Tuning a nanobody against glutamyl-tRNA amidotransferase

The target is glutamyl-tRNA amidotransferase from the Bacteroidota/Chlorobiota group, possibly a single domain of it: MLIETIRKDMQKAKMAKETVKANLLSTLYAEIFTQSKSGKEMTEDDEFKIIRKFIKNADDTIALGVSEEAVTKLNEEKKILEAYLPAQLSKEKIEEIITSLVAEGKTMKEIMPYFKENHNGLYDGRMVSEIVKAKTA

The starting nanobody, numbered sequentially along its chain: QVQLVETGGGLVQPGGSLRLSCTASGFTVEDYHMTWYRQAPGKQRELVAVILSDGDERNYTDSVRGRFTISRDNTKNMVYLQMNSLKPEDTAVYYCNVNFRLSWGQGTQVTVSS

The two are predicted to dock like this:
Amino acid sequence: MLIETIRKDMQKAKMAKETVKANLLSTLYAEIFTQSKSGKEMTEDDEFKIIRKFIKNADDTIALGVSEEAVTKLNEEKKILEAYLPAQLSKEKIEEIITSLVAEGKTMKEIMPYFKENHNGLYDGRMVSEIVKAKTA
Amino acid sequence: QVQLVETGGGLVQPGGSLRLSCTASGFTVEDYHMTWYRQAPGKQRELVAVILSDGDERNYTDSVRGRFTISRDNTKNMVYLQMNSLKPEDTAVYYCNVNFRLSWGQGTQVTVSS
Repeated sequence: MLIETIRKDMQKAKMAKETVKANLLSTLYAEIFTQSKSGKEMTEDDEFKIIRKFIKNADDTIALGVSEEAVTKLNEEKKILEAYLPAQLSKEKIEEIITSLVAEGKTMKEIMPYFKENHNGLYDGRMVSEIVKAKTA
Repeated sequence: QVQLVETGGGLVQPGGSLRLSCTASGFTVEDYHMTWYRQAPGKQRELVAVILSDGDERNYTDSVRGRFTISRDNTKNMVYLQMNSLKPEDTAVYYCNVNFRLSWGQGTQVTVSS
């Protein structure tokens, strides 16, 4: 069903003259549609994988070294894409994970990479850092 | 329906030049970020060059900076990669793409050999 929502949002963005959003969603819609016609069954998880790869490609472009203005616009495109992904970890879940890691004797230097390795894209890094500081003083 | 067709590859000696072309249909190249990628045998596909939709900002991976130039011709709806001072390590299949799209065309083979 995500492809139908994306198509509708693409048309809304075009009518509202939000050109960057319209163009981004047009390419996302076309990619999902193309893969859905390849004969393989398309699941919601497959749609999420496509969106995460679009986000990774934006990150690769930023890492190539573009202007500050271009980074700002690429980050705006990433936010549009992220709105279609599952919700981030709740504060309560993040606190639960950090509490367990601290009980294992982990420090900030170990906990921050843990979140990057195991929950990348699903958490607010500032929130994680603040909770770790509160629990490890 | 988005289609991208790469042409202009071939066999060239070290130090030589080639210009790759990407013919686009189904969208206006001016309005999108356009990219060139390449894939050498046994390696992962890598981003080579980008030209952004806003202001025609360009950038390149370090190994080709100063030798390759990405450009576009909006009147022909085409994107180009001018490759100068070619080296054997530039041997790869080259692909163009639009924004962050994951689907790939056939590409065009560039072979740099004595």

All structures and outcomes here are computed predictions, and experiments might show something different.

1. The first mutant is Leu52Met + Glu57Asp + Asn99Gly. In the nanobody's CDR2, Leu52 touches target Val66 and Glu57 contacts target Val66 and Ser67; in CDR3, Asn99 meets target Thr27. Is this a predicted help, a hindrance, or neither? A large help, so it becomes the reference, the design to beat. Met52 reaches target Val66, Ala70 and Leu74, Asp57 keeps the hydrogen bonds to Ser67, and Gly99 makes no lasting contact. Flexible methionine may suit this nonpolar patch, though no substitution can take sole credit.

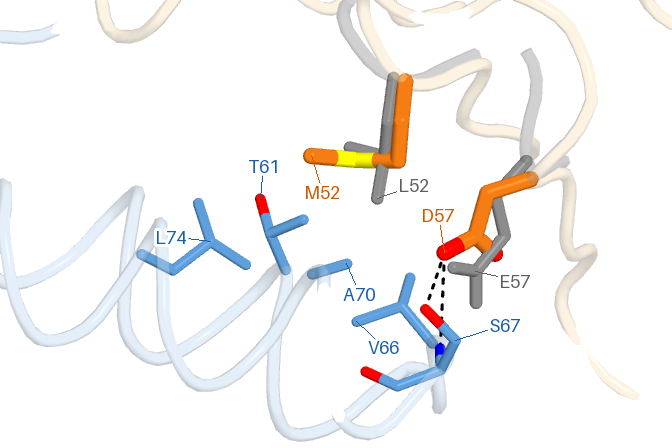
Glu57Asp and Leu52Met near target Val66, Ser67, Ala70 and Leu74, with old side chains gray, new ones orange and target residues blue. Here and below, any dashes link polar atoms that lie close in one sampled model; only those that persist from model to model count as bonds in the text.

2. Next comes Val50Leu + Leu102Lys + Ser103Ile. Val50 in CDR2 rests on target Leu64. In CDR3, Leu102 nestles against target Glu31, Ile50, Lys53 and Phe54, and Ser103 hydrogen-bonds to that glutamate. In what direction, if any, does predicted binding move? Sharply downward, with no reliable placement on the target. Plausibly, lysine is unwelcome in a largely nonpolar site beside another lysine, and isoleucine lacks serine's hydrogen-bonding hydroxyl.

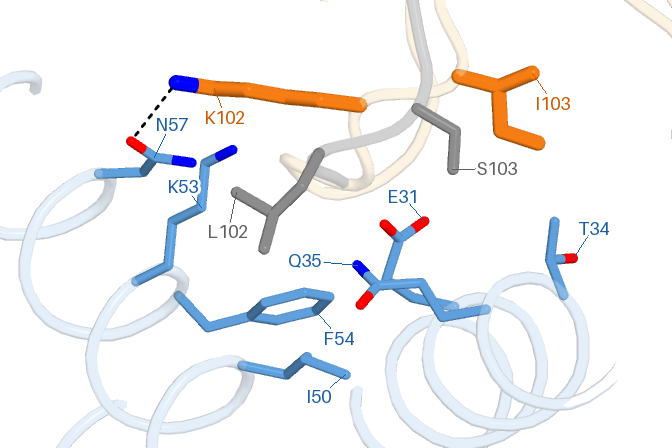
Leu102Lys and Ser103Ile with target Glu31, Ile50, Lys53 and Phe54.

3. Consider Ser53Gly + Asp57Asn + Arg101Leu. The nanobody's Ser53 and Asp57 hydrogen-bond to target Lys73 and Ser67, respectively. Arg101 in CDR3 lies along target Thr27 and Ala30 and forms a salt bridge with Glu31. Can this mutant be regarded as beneficial? No, it is predicted to be strongly detrimental. Several polar interactions are altered at once, but without a dependable modelled complex the cause remains open.

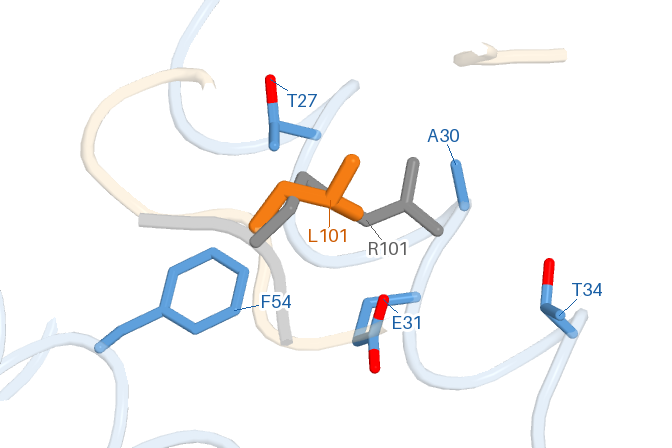
Arg101Leu with target Thr27, Ala30 and Glu31.

4. Now take Tyr32His + Val50Leu + Phe100Pro. Tyr32 in CDR1 covers target Asn23 and Thr27, and Val50 touches target Leu64. Phe100 in CDR3 sits among target Leu24, Phe54, Asn57, Ala58, Leu74 and Glu77, its backbone bonded to Asn57. Is this a gain or a loss for predicted binding? Seemingly a heavy loss, and the binding position becomes uncertain. Proline is a likely contributor, since it cannot fill the space of an aromatic ring and constrains the loop's backbone.

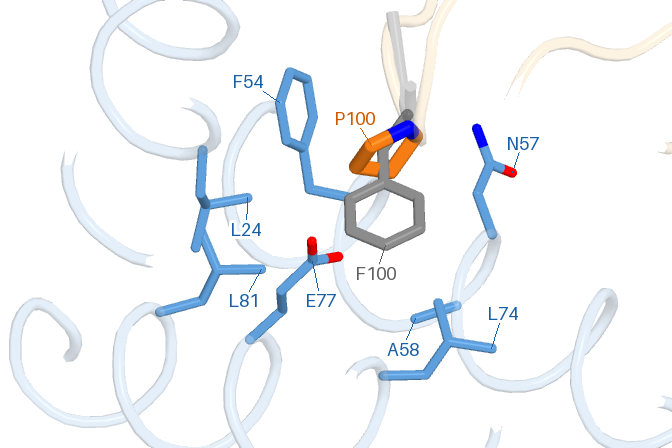
Phe100Pro with target Leu24, Phe54, Asn57, Ala58 and Leu74.

5. Tyr32Val + Val50Leu + Phe100Leu revisits the residues facing target Asn23 and Thr27, Leu64, and the pocket around Phe54. Would this mutant lose its grip? Yes, its predicted grip loosens greatly. Val32 reaches only target Asn23, and Leu50 shifts to target Val66. Leu100 retains target Phe54, Asn57 and Ala58 but gives up Leu24, Leu74 and Glu77, suggesting that a smaller nonpolar side chain leaves the pocket underfilled.

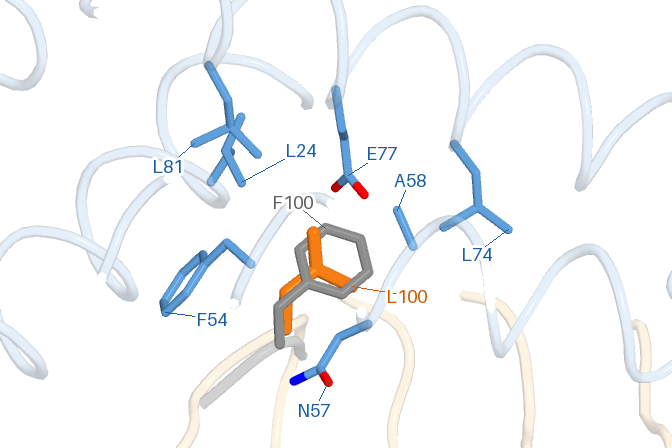
Phe100Leu with target Leu24, Phe54, Ala58, Leu74 and Glu77.

6. In Tyr32Lys + Val50Leu + Arg101Tyr, the outgoing tyrosine touches target Asn23 and Thr27, the valine Leu64, and the arginine Thr27, Ala30 and Glu31. Does this undermine what the reference does well? Yes, severely, according to the prediction, and no trustworthy arrangement emerges. Lysine may be a poor stand-in for the flat ring of Tyr32, though Val50Leu also keeps recurring in losses.

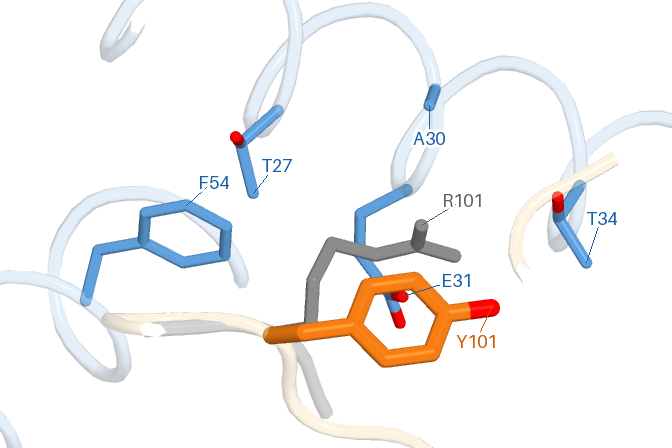
Arg101Tyr with target Thr27, Ala30, Glu31 and Thr34.

7. Asp31Ser + Met52Phe + Leu102Gly spans all three CDRs. The backbone of the nanobody's Asp31 bonds to target Asn23, Met52 covers target Val66, Ala70 and Leu74, and Leu102 sits by target Ile50 and Phe54. What is your verdict: help, hindrance or neither? A major predicted hindrance, leaving no convincing bound structure. Glycine is a reasonable suspect, because it removes the entire side chain that wedges against the target's helices.

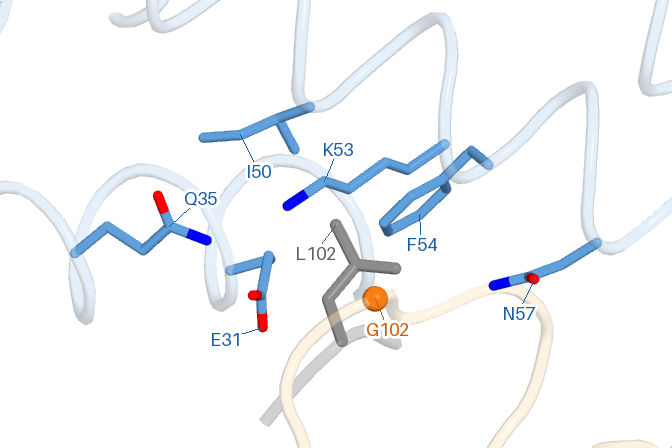
Leu102Gly with target Glu31, Ile50, Lys53 and Phe54.

8. Try Tyr32Phe + Asp57Glu + Phe100Tyr. Tyr32 meets target Asn23 and Thr27, Asp57 bonds to target Ser67, and Phe100 fills the pocket by target Phe54. Which way, if any, does predicted binding go? Far downward. Phe32 loses target Thr27, yet Glu57 holds Ser67, and Tyr100 keeps the pocket contacts while adding a hydrogen bond to target Glu77. These contacts hardly explain so large a drop; burying the new hydroxyl may cost more than its bond repays.

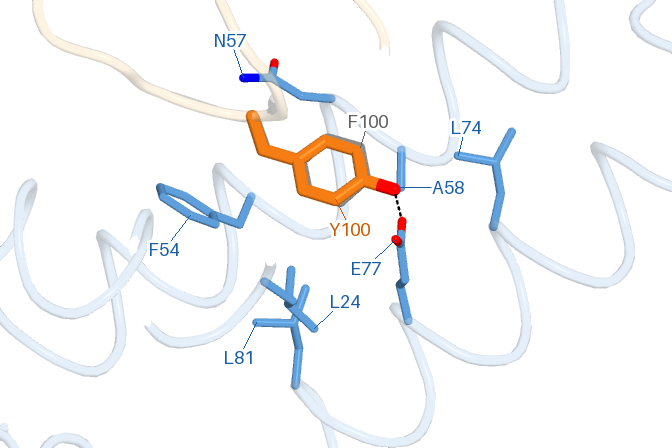
Phe100Tyr with target Leu24, Phe54, Leu74 and Glu77.

9. Tyr32Gln + Phe100Leu + Arg101His replaces the ring on target Asn23 and Thr27, the ring beside target Phe54, and the charge paired with target Glu31. Is this beneficial for engaging the target? No, it is predicted to do great harm, and the nanobody cannot be placed with confidence. Losing both rings probably sacrifices packing, while histidine's share is unknown.

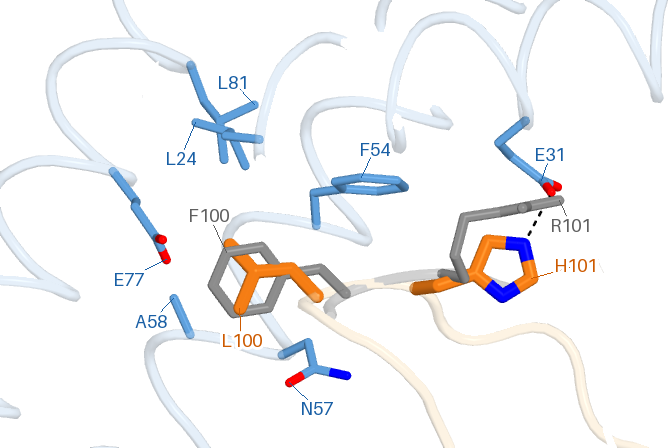
Phe100Leu and Arg101His with target Leu24, Glu31, Phe54 and Asn57.

10. Turn to Asp57Glu + Gly99Leu + Arg101Phe. Asp57 bonds to target Ser67, Gly99 has no stable partner, and Arg101 contacts target Thr27, Ala30 and Glu31. Would you call this a predicted gain or loss? Seemingly a gain, and this mutant becomes the reference. Glu57 preserves the Ser67 bonds, Leu99 adds packing and a backbone hydrogen bond with target Asn57, and Phe101 lies on target Ala30 and Glu31. The backbone of Phe100 now bonds to target Thr27 instead of Asn57, and His33 in CDR1 engages target Lys73 and Glu77. The salt bridge is evidently dispensable here, perhaps because nonpolar packing compensates.

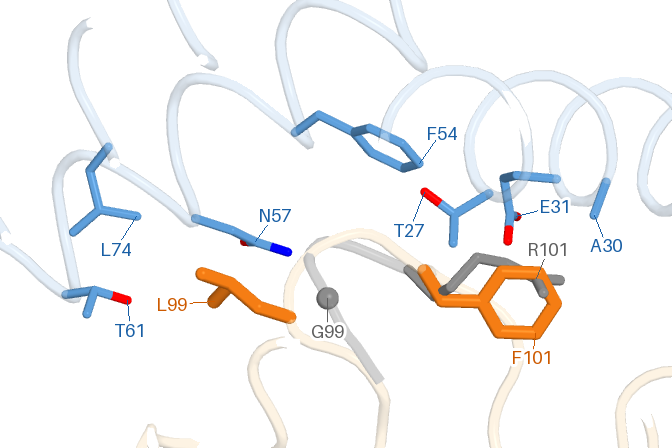
Arg101Phe and Gly99Leu with target Thr27, Ala30, Glu31 and Asn57.

11. From this reference comes Met52Phe + Leu99Asp + Phe101Met. Met52 touches target Ala70 and Leu74, Leu99 target Asn57, and Phe101 target Ala30 and Glu31. Would the grip weaken? No, it is predicted to stay about the same, and the reference is kept. Phe52 adds target Thr61 and Val66, and Met101 adds target Thr27. Asp99 hydrogen-bonds to that threonine but sits near the like charge of target Glu77, so gains and penalties may cancel. Phenylalanine being tolerated at 52 also strengthens the earlier suspicion of Leu102Gly.

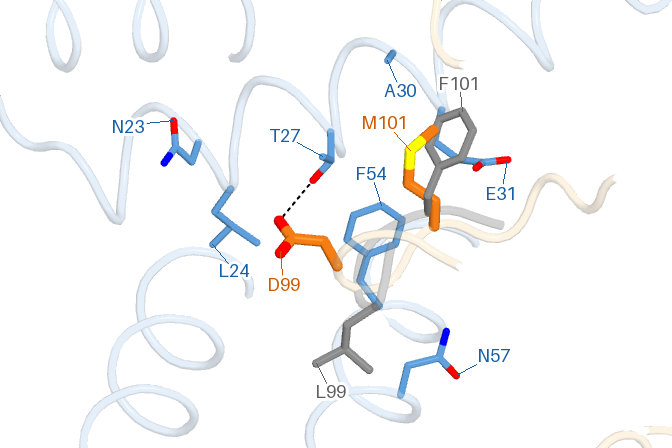
Phe101Met and Leu99Asp with target Thr27, Ala30, Glu31 and Asn57.

12. In Asp31His + Val50Tyr + Leu99Gln, the outgoing residues contact target Asn23, Thr61 and Asn57, respectively. Does this undercut the reference? Yes, predicted binding falls a long way. His31 keeps the backbone bond, and Gln99 trades target Asn57 for a hydrogen bond to Glu77. Tyr50 spreads over target Thr61, Leu64 and Val66 and bonds to the backbone of Gly65, while the nanobody's Asn59 loses its packing there. The bulky ring may crowd its neighbor away from this target loop.

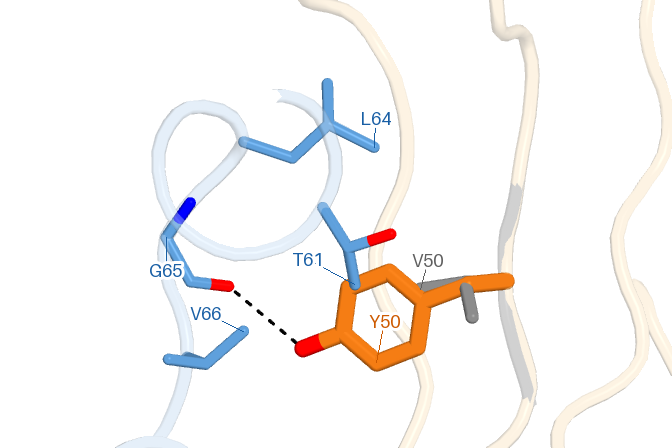
Val50Tyr with target Thr61, Leu64, Gly65 and Val66.

13. Next is Tyr32Asn + His33Asn + Ser53Asp. Tyr32 covers target Asn23 and Thr27, His33 touches target Lys73 and bonds to Glu77, and Ser53 only grazes that lysine. Help, hindrance or neither? A large predicted hindrance. Asp53 gains a salt bridge with target Lys73, but neither asparagine holds a contact, and Met52 slips off target Ala70 and Leu74. The new charge pair apparently cannot make up for the lost packing.

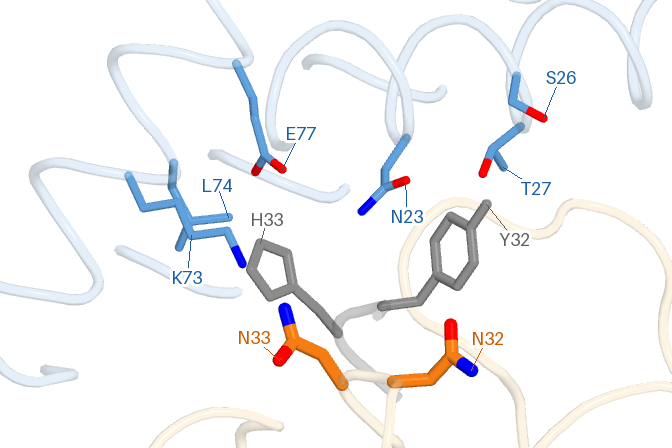
His33Asn and Tyr32Asn with target Asn23, Thr27, Lys73 and Glu77.

14. Consider Asp54Met + Leu102Asp + Ser103Thr. Asp54 in CDR2 just brushes target Lys73, Leu102 sits against target Glu31, Ile50, Lys53 and Phe54, and Ser103 bonds to that glutamate. Where does predicted binding move, if anywhere? Steeply downward. Met54 finds no partner, and Thr103 preserves serine's bonds. Asp102 loses target Ile50 and Phe54 and brings a negative charge close to Glu31, making it the likeliest cause.

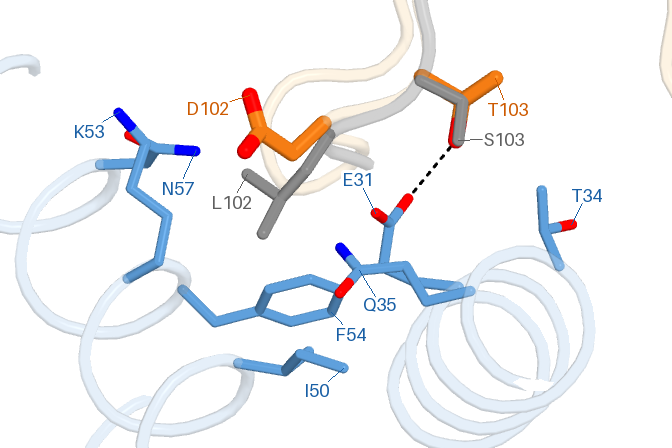
Leu102Asp and Ser103Thr with target Glu31, Ile50, Lys53 and Phe54.

15. Take Asp31Gln + Leu99Tyr + Ser103Asn, at positions that hydrogen-bond to target Asn23, Asn57 and Glu31, respectively. Can this be counted as beneficial? No, it is predicted to be very damaging, with no credible complex to inspect. Tyrosine might be too large at 99, or asparagine might upset the bonding geometry at 103, but neither idea is tested alone.

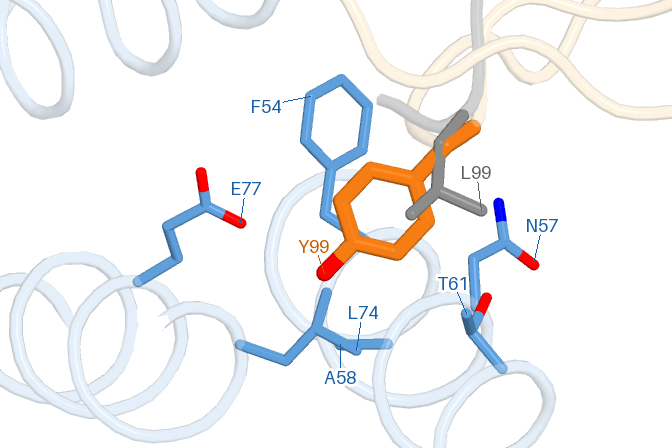
Leu99Tyr with target Phe54, Asn57, Thr61 and Leu74.

The best design overall is the tenth mutant, confidently modelled and predicted to bind far better than the start. It carries Leu52Met + Asn99Leu + Arg101Phe, with position 57 back to glutamate: QVQLVETGGGLVQPGGSLRLSCTASGFTVEDYHMTWYRQAPGKQRELVAVIMSDGDERNYTDSVRGRFTISRDNTKNMVYLQMNSLKPEDTAVYYCNVLFFLSWGQGTQVTVSS

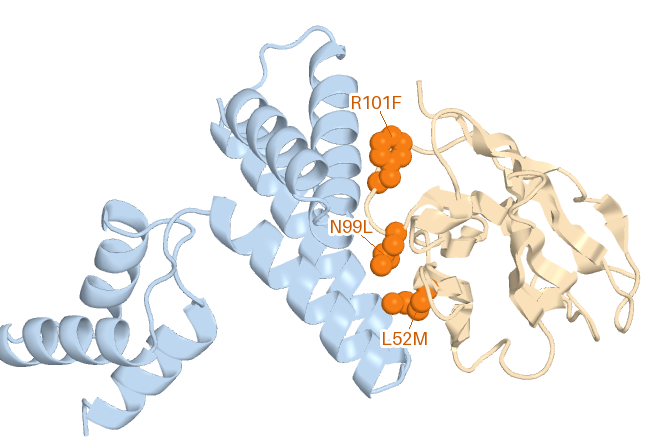
The final complex, target pale blue and nanobody pale orange, with side chains that differ from the start as orange spheres.

Because substitutions always come in groups, the preferences at single positions are inferences. The predictions favor a nonpolar CDR3 anchor: Phe100 among target Leu24, Phe54 and Ala58, and Leu102 against target Ile50 and Phe54. Beside it, they favor a small hydroxyl side chain at 103 for target Glu31, leucine at 99 for target Asn57, and phenylalanine or methionine at 101 over target Ala30.

Around this anchor, they favor Tyr32 on target Asn23 and Thr27, His33 by target Lys73 and Glu77, compact Val50, methionine or phenylalanine at 52 for target Ala70 and Leu74, and an acidic residue at 57 for target Ser67. They argue against charge or glycine at 102, enlarging Val50, and replacing Tyr32 or Phe100, even with a similar ring. An extra hydrogen bond or salt bridge is no guarantee of better predicted binding, especially when packing is lost along the way.